# A minibinder against a Thorarchaeota GIY-YIG nuclease

A phenylalanine stood out at this site, projecting from a target helix to meet two helices of the starting binder. Around it lay other helical residues, a stretch of strand and a glycine-proline loop. The target was a GIY-YIG nuclease family protein from a Thorarchaeota archaeon, possibly a single domain of it, and the binder was a 78-residue helical miniprotein.

Target sequence: MIGVVMHYVYIIETADGTYYTGMTNDLARRLNEHISCNSRSATYLKTHKPVYVVHISECETRSEAMTLEYKIKNDYHFKMASIGPRRDIREVIDTELSYK

Starting binder: MSREERLREAAEVLEERARARGVSEEDRRAILEMLEFIVEHYDPSSSILKLLANSFVQRGYGAWFRERLRRLRRELRQ

Folding the sequences together gives this model.
């Protein structure tokens, strides 16, 4: 049995209504870094408070995740079409941990 | 790959994942309609479309899409 490292592409909605797109192989850790606003937090999210997650995609390869992230970042209307219901970012962190 | 073929492949992923999760027919159809809208307007690759199909099922986008499609169609008619 081979352990599978999943790659996530996500979109965060900020308190001022803007969006940040990111990629990670550990979604809960990365989102927690962003809400902590520490040196590991994305530069954009240090000045635009992350509040909601509005998209999560699970990709089996890094290449797929990179391709999707690029499309979202470079096609505004595609990004808007990909947005789903708001989930509180703290709730998403708890859900993505193995305790549920 | 034609738009029709890309949509067909994504619809297969959608049906497989919706069945596995017990997604209602109403929710599955709303997701399919959104995938059709995305193919028609944004022309994504087959791999991107299949990733979206999986994400939309896994994250329960069905009810959201019924309202969102009305808004998106209105905005794009201009």
């Amino acid at each position: 049995m081979i352990g599978v490292v999943m790659h996530y592409v996500y979109i965060i909605e900020t308190a001022d209504g803007t969006y940040y797109t990111g990629m990670t192989n550990d979604l809960a850790r990365r989102l927690n870094e962003h809400i902590s606003c520490n040196s590991r937090s994305a530069t954009y999210l240090k000045t635009h408070k992350p509040v909601y997650v509005v998209h999560i995609s699970e990709c089996e390869t890094r290449s797929e995740a990179m391709t999707l992230e690029y499309k979202i970042k470079n096609d505004y209307h595609f990004k808007m079409a990909s947005i789903g219901p708001r989930r509180d970012i703290r709730e998403v962190i708890d859900t993505e941990l193995s305790y549920k | 790959m034609s738009r029709e073929e890309r949509l067909r492949e994504a619809a297969e992923v959608l049906e497989e994942r919706a069945r596995a999760r017990g997604v209602s027919e109403e929710d599955r159809r709303a997701i399919l309609e959104m995938l059709e809208f995305i193919v028609e307007h944004y022309d994504p690759s087959s791999s991107i479309l299949k990733l979206l199909a999986n994400s939309f099922v896994q994250r329960g986008y069905g009810a959201w899409f019924r309202e969102r499609l009305r808004r998106l169609r209105r905005e794009l008619r201009q």

Every structure and outcome here was computed, with effects judged by comparing predicted interfaces, and nothing was measured. Each design was made from, and compared with, the best one up to that point, called the parent sequence. Edits always refer to the binder.

## Helices 3 and 4 across the strand and Ala81

F56L gave a predicted loss. Phe56, on binder helix 3, had grazed the target's His55, Ala81 and Ser82, whereas leucine only brushed Ser82. The binder's Ser55 and Arg59 also lost their hold on the target strand at Ile56 and Glu58, so the ring may have helped seat the helix.

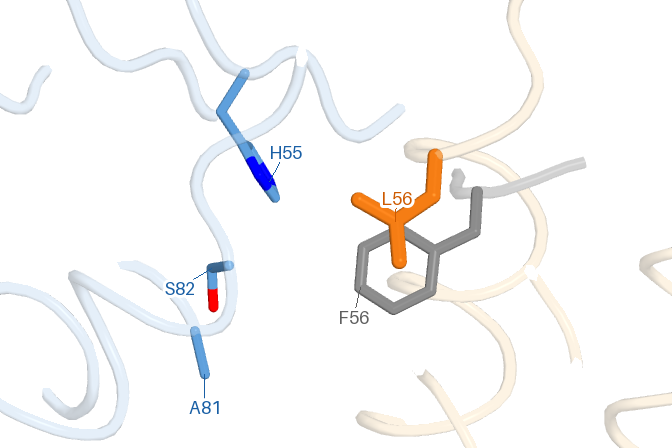
F56L near target His55, Ala81 and Ser82, with the old side chain in gray, the new one in orange and target residues in blue. Throughout, dashed lines are the polar contacts of just the one model drawn; only those that persist from model to model count as bonds in the text.

L51R was strongly disfavored by the calculation. Leu51, also on helix 3, had rested against the target's Cys59 and Glu64, and with arginine the complex could not be modelled reliably. Despite the nearby acid, this spot probably suited a compact nonpolar group better than a long, charged one.

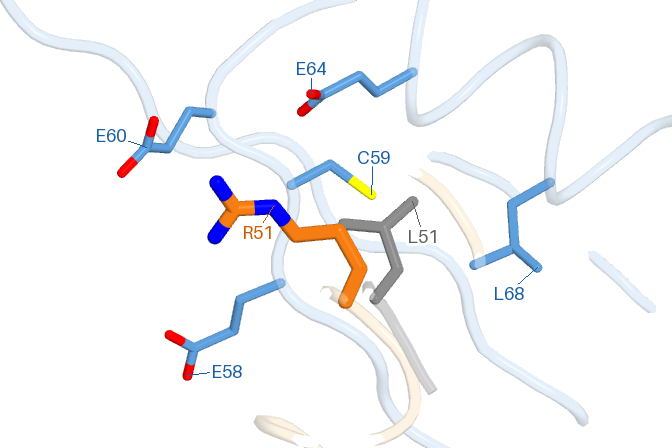
L51R with target Glu58, Cys59, Glu60, Glu64 and Leu68.

F65Y produced a predicted gain and became the parent sequence. On helix 4, Phe65 had lightly touched the target's Ala81 and Ile83, and tyrosine made equally faint contact with Gly84 and Pro85. Binder Arg59 lost its salt bridge to target Glu96, and binder Tyr61 its hydrogen bond to the Val54 backbone, so the contacts did not explain the gain.

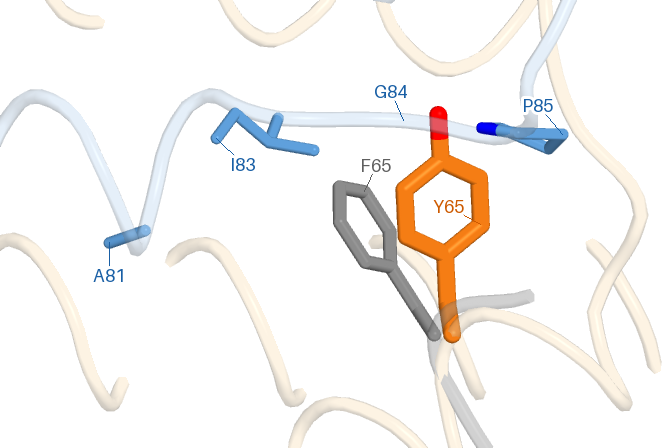
F65Y beside target Ala81, Ile83, Gly84 and Pro85.

L72K brought a large predicted loss. Leu72, farther along helix 4, had covered the target's Ala81, and the lysine variant had no dependable placement. An alanine methyl offers nothing to compensate a charge, which may have been part of the cost.

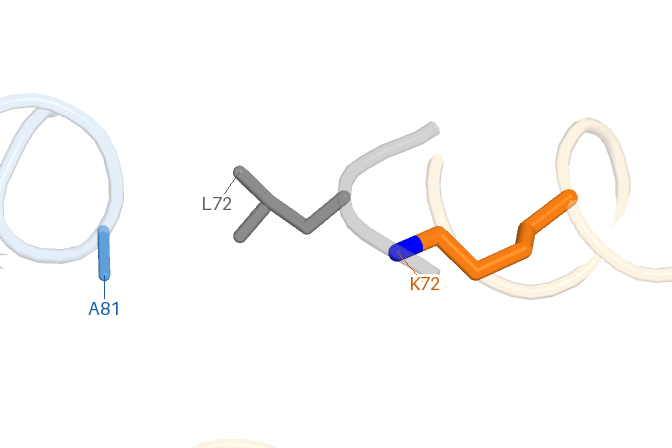
L72K laid onto the parent's pose, with target Ala81.

The calculation disfavored L51I. In this parent, Leu51 touched the target's Cys59 and Leu68, while isoleucine touched Cys59 and Glu64. Binder Ser55 switched its hydrogen bond from the target's Ile56 backbone to Ser57, and binder Ile38 and Phe56 came away from Ala81 and Ser82. Moving the side-chain branch apparently shifted the fit.

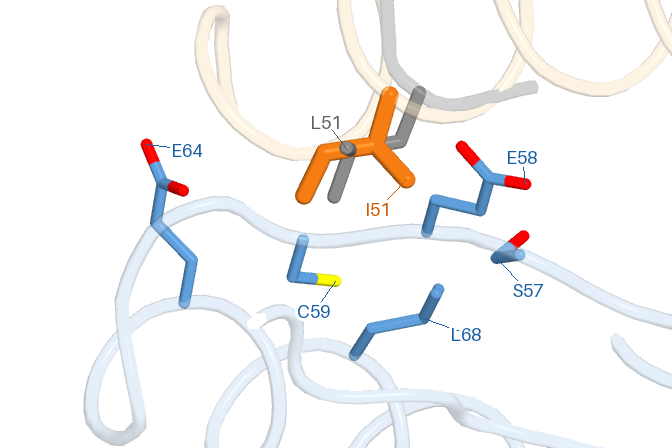
L51I among target Ser57, Glu58, Cys59, Glu64 and Leu68.

L51F+R59A+L72F led to a large predicted loss. Phe51 spread over the target's Glu58, Cys59 and Glu64, and Phe72 reached Met80 as well as Ala81. Ala59 met target Pro85 in place of Ile56, while binder Ile48 left Thr67 and Lys71 for Leu68. The bulkier rings may have displaced the binder, but no single edit could be blamed.

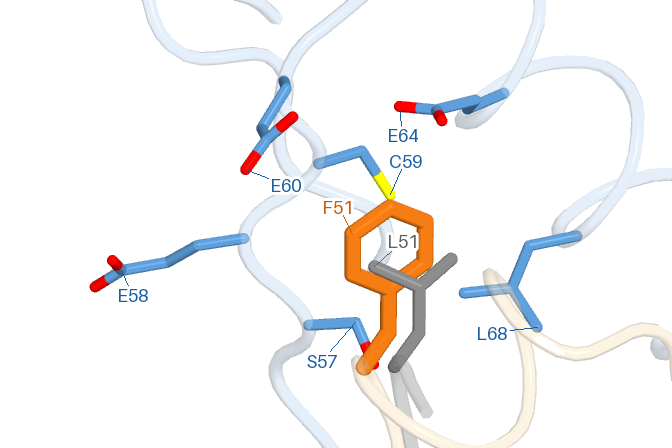
L51F with target Ser57, Glu58, Cys59, Glu60, Glu64 and Leu68.

F56Y was heavily disfavored by the calculation. Phe56 had lain against the target's Ser82, and tyrosine traded that for a hydrogen bond to the Ala81 backbone. Burying a hydroxyl may have cost more than the bond returned. Taken with F56L, this suggested a need for a ring with no polar tip.

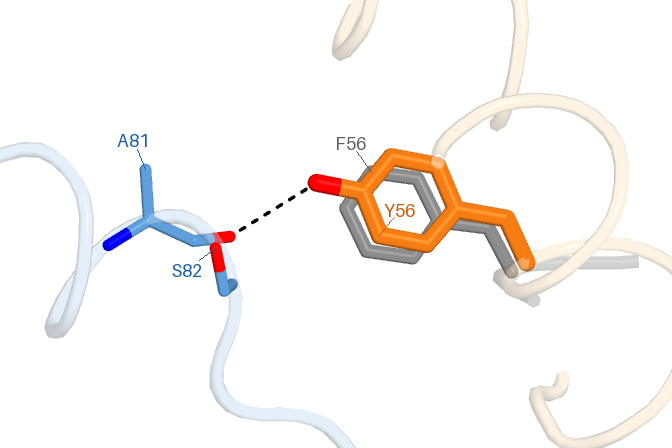
F56Y next to target Ala81 and Ser82.

For L72I, the predicted loss was large. Leucine's contact with target Ala81 gave way to a complex too uncertain to interpret. Isoleucine is just as nonpolar but branches closer to the backbone and suits helices less well, so shape probably mattered here along with polarity.

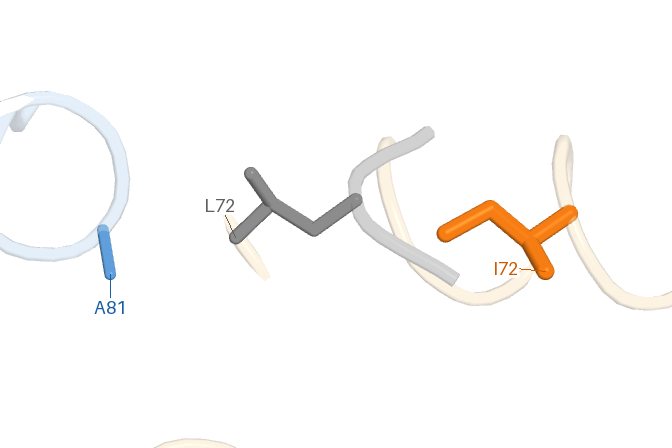
L72I laid onto the parent's pose, beside target Ala81.

## The His77 patch and the Gly84–Pro85 loop

Y42W+R68F+L72M gave a large predicted loss. Tyr42, on helix 2, had lain against the target's His77, Phe78 and Ala81 and made a backbone hydrogen bond to Lys71. Arg68, on helix 4, had bonded to the target's Met80 backbone, and Leu72 had covered Ala81. No trustworthy arrangement emerged, so crowding by tryptophan, loss of arginine's hydrogen bond and loss of leucine's shape all remained possible causes.

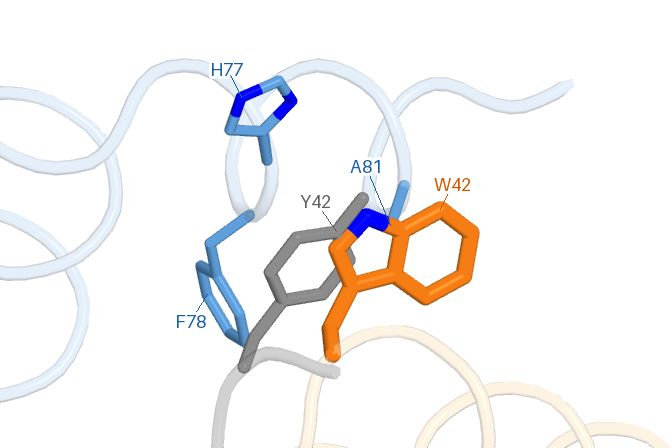
Y42W with target His77, Phe78 and Ala81.

The calculation strongly disfavored Y61M+W64T+R68I. In the parent, the binder's loop residue Tyr61 skimmed target Pro85, Trp64 on helix 4 covered Ile83 through Pro85, and Arg68 bonded to the Met80 backbone. The variant could not be placed with confidence. Isoleucine's side chain cannot donate a hydrogen bond, and both new helix residues were beta-branched, but these effects could not be separated.

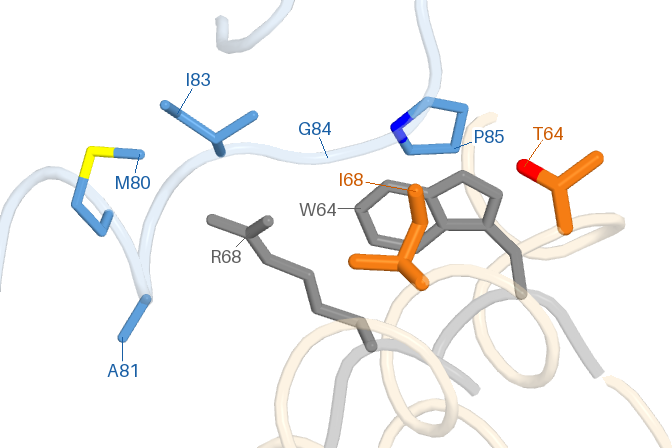
R68I and W64T near target Met80, Ala81, Ile83, Gly84 and Pro85.

W64F came out as a predicted loss. The smaller ring kept the target's Gly84 and Pro85 but no longer reached Ile83, and binder Ile38 and Leu72 both slipped off Ala81. That loosening may have outweighed the restored salt bridge between binder Arg59 and target Glu96.

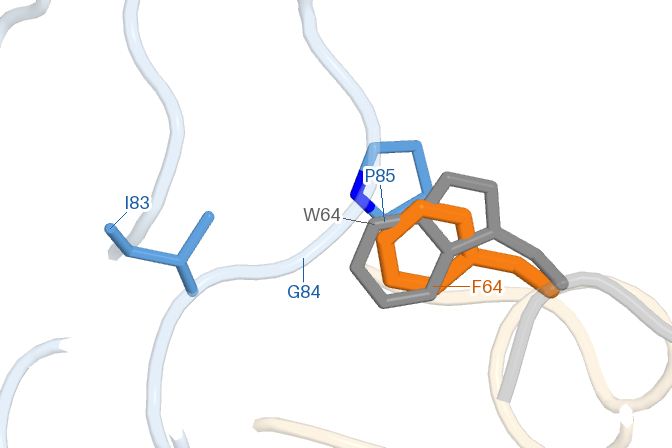
W64F against target Ile83, Gly84 and Pro85.

Y42F+L51I+Y61N was strongly favored by the calculation and became the parent sequence. Phe42 kept the target's His77 and Phe78 and added Asp75, giving up Lys71 and Ala81. Ile51 lay along target Ser57, Cys59 and Glu64, and Asn61 had no consistent partner. Binder Leu72 gained Met80 and Leu76 gained His77, suggesting that helix 4 had settled closer. L51I alone had been disfavored, so either the other edits carried the gain or isoleucine fitted better in their company.

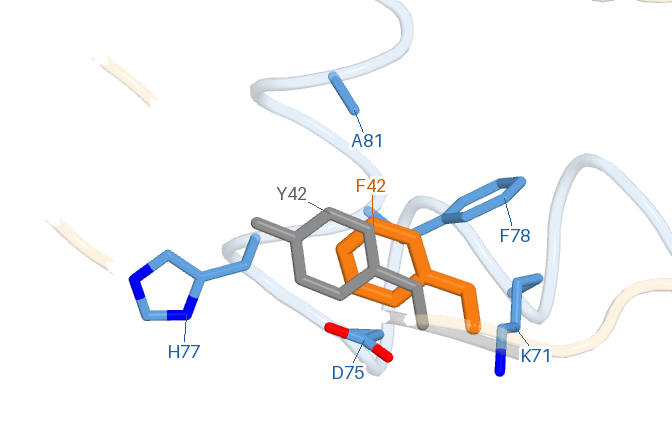
Y42F among target Lys71, Asp75, His77, Phe78 and Ala81.

R59A+W64E+R77E yielded a predicted gain, and all three edits were carried forward. Arg59 had touched target Ile56 but sat near the like-charged Arg87, whereas Ala59 met Pro85. Binder Glu64 kept Gly84 and Pro85, and binder Arg68 now bonded to the backbone of Ile83, the residue tryptophan had vacated. Binder position 77 had no steady contact before or after. Relief of repulsion was plausible, though unproven, since R59A had also appeared in a strongly disfavored combination.

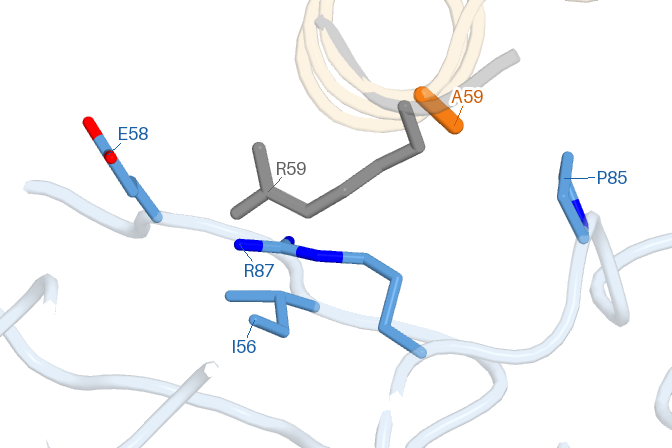
R59A with target Ile56, Glu58, Pro85 and Arg87.

## Around Met80 and Ala81

With I38A+Y65M+L72T came a large predicted loss. Ala38, on helix 2, no longer reached the target's Ala81, and Met65 abandoned Gly84 and Pro85. Thr72 kept His77 but lost Met80 and Ala81. Binder Arg68 also lost its backbone bond and drew near target Arg86. Together, the edits seemed to strip away much of the nonpolar cover.

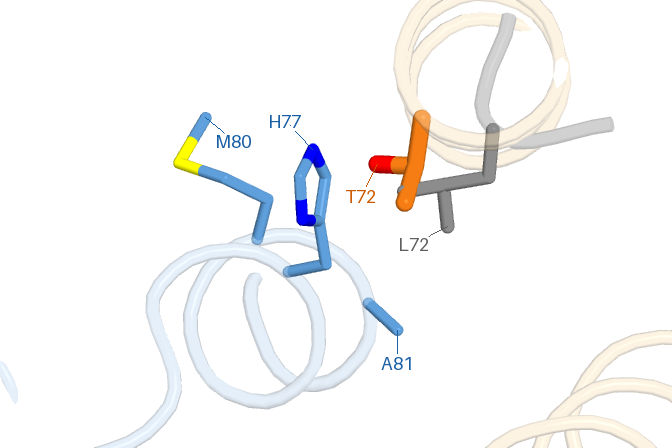
L72T beside target His77, Met80 and Ala81.

E75L was disfavored by the calculation. Glu75, on binder helix 4, had hydrogen-bonded to target His77. Leucine instead leaned on His77 and Met80, while binder Met34 left Ala81. The histidine appeared to prefer a polar partner at this position.

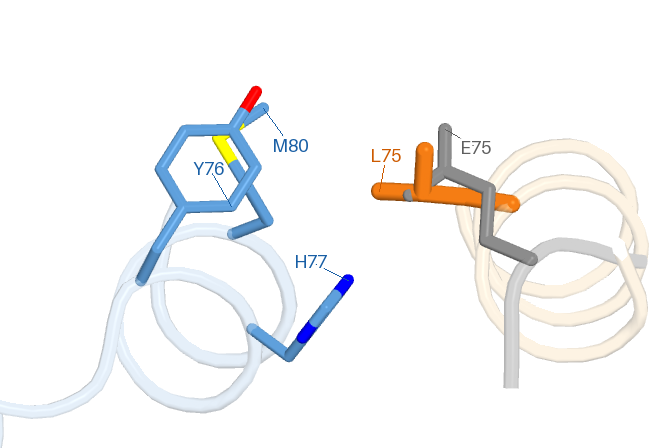
E75L near target Tyr76, His77 and Met80.

I51H+L72A+E75L resulted in a large predicted loss. In the parent, Ile51 met the target's Cys59 and Glu64, Leu72 spanned His77, Met80 and Ala81, and Glu75 bonded to His77. The variant had no reliable model. E75L was already costly alone, and a polar ring at 51 or a cavity at 72 could have added to the damage.

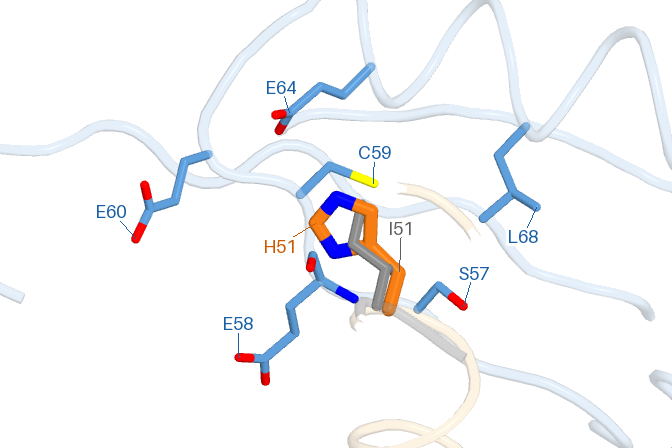
I51H among target Ser57, Glu58, Cys59, Glu60, Glu64 and Leu68.

## The interface as a whole

The best design carried Y42F+L51I+R59A+Y61N+W64E+F65Y+R77E. It had a confidently modelled interface and showed a large predicted gain over the start.

Final binder: MSREERLREAAEVLEERARARGVSEEDRRAILEMLEFIVEHFDPSSSILKILANSFVQAGNGAEYRERLRRLRRELEQ

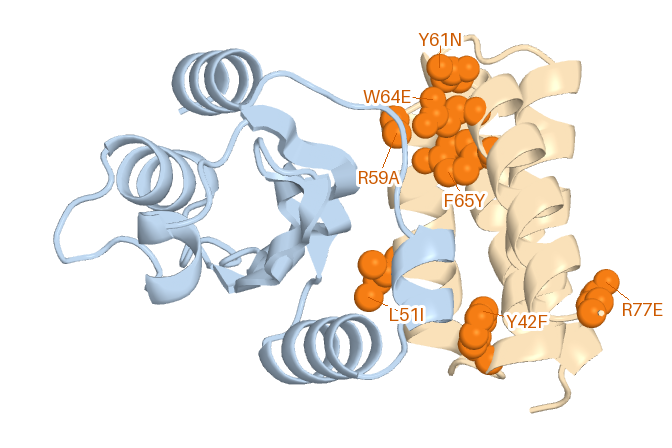
The final complex, with the target in pale blue, the binder in pale orange and side chains that differ from the start as orange spheres.

The predictions favored nonpolar cover over the target's His77 to Ser82. Binder Leu72 was central, and every design that replaced it suffered a large predicted loss, even with isoleucine. Binder Phe56, against Ser82, was preferred to both leucine and tyrosine. Binder Met34 and Ile38 covered Ala81, and Phe42 and Leu52 met Phe78, although none of these was edited alone.

Beside target Cys59, binder position 51 favored a medium-sized aliphatic side chain, leucine or isoleucine depending on the other edits. Arginine there was strongly disfavored, as were combinations containing phenylalanine or histidine. Along the target's Gly84 and Pro85, tyrosine was favored over phenylalanine at binder position 65, while alanine at 59 and glutamate at 64 were supported only as part of a combination.

Polar contacts were selective. Binder Glu75 was favored over leucine as a partner for target His77, and the best design had Ser55 and Arg68 bonded to the target backbone at Ile56 and Ile83. The predictions argued against charge at binder positions 51 and 72, a hydroxyl at 56 and, more tentatively, positive charge close to the target's Arg86 and Arg87.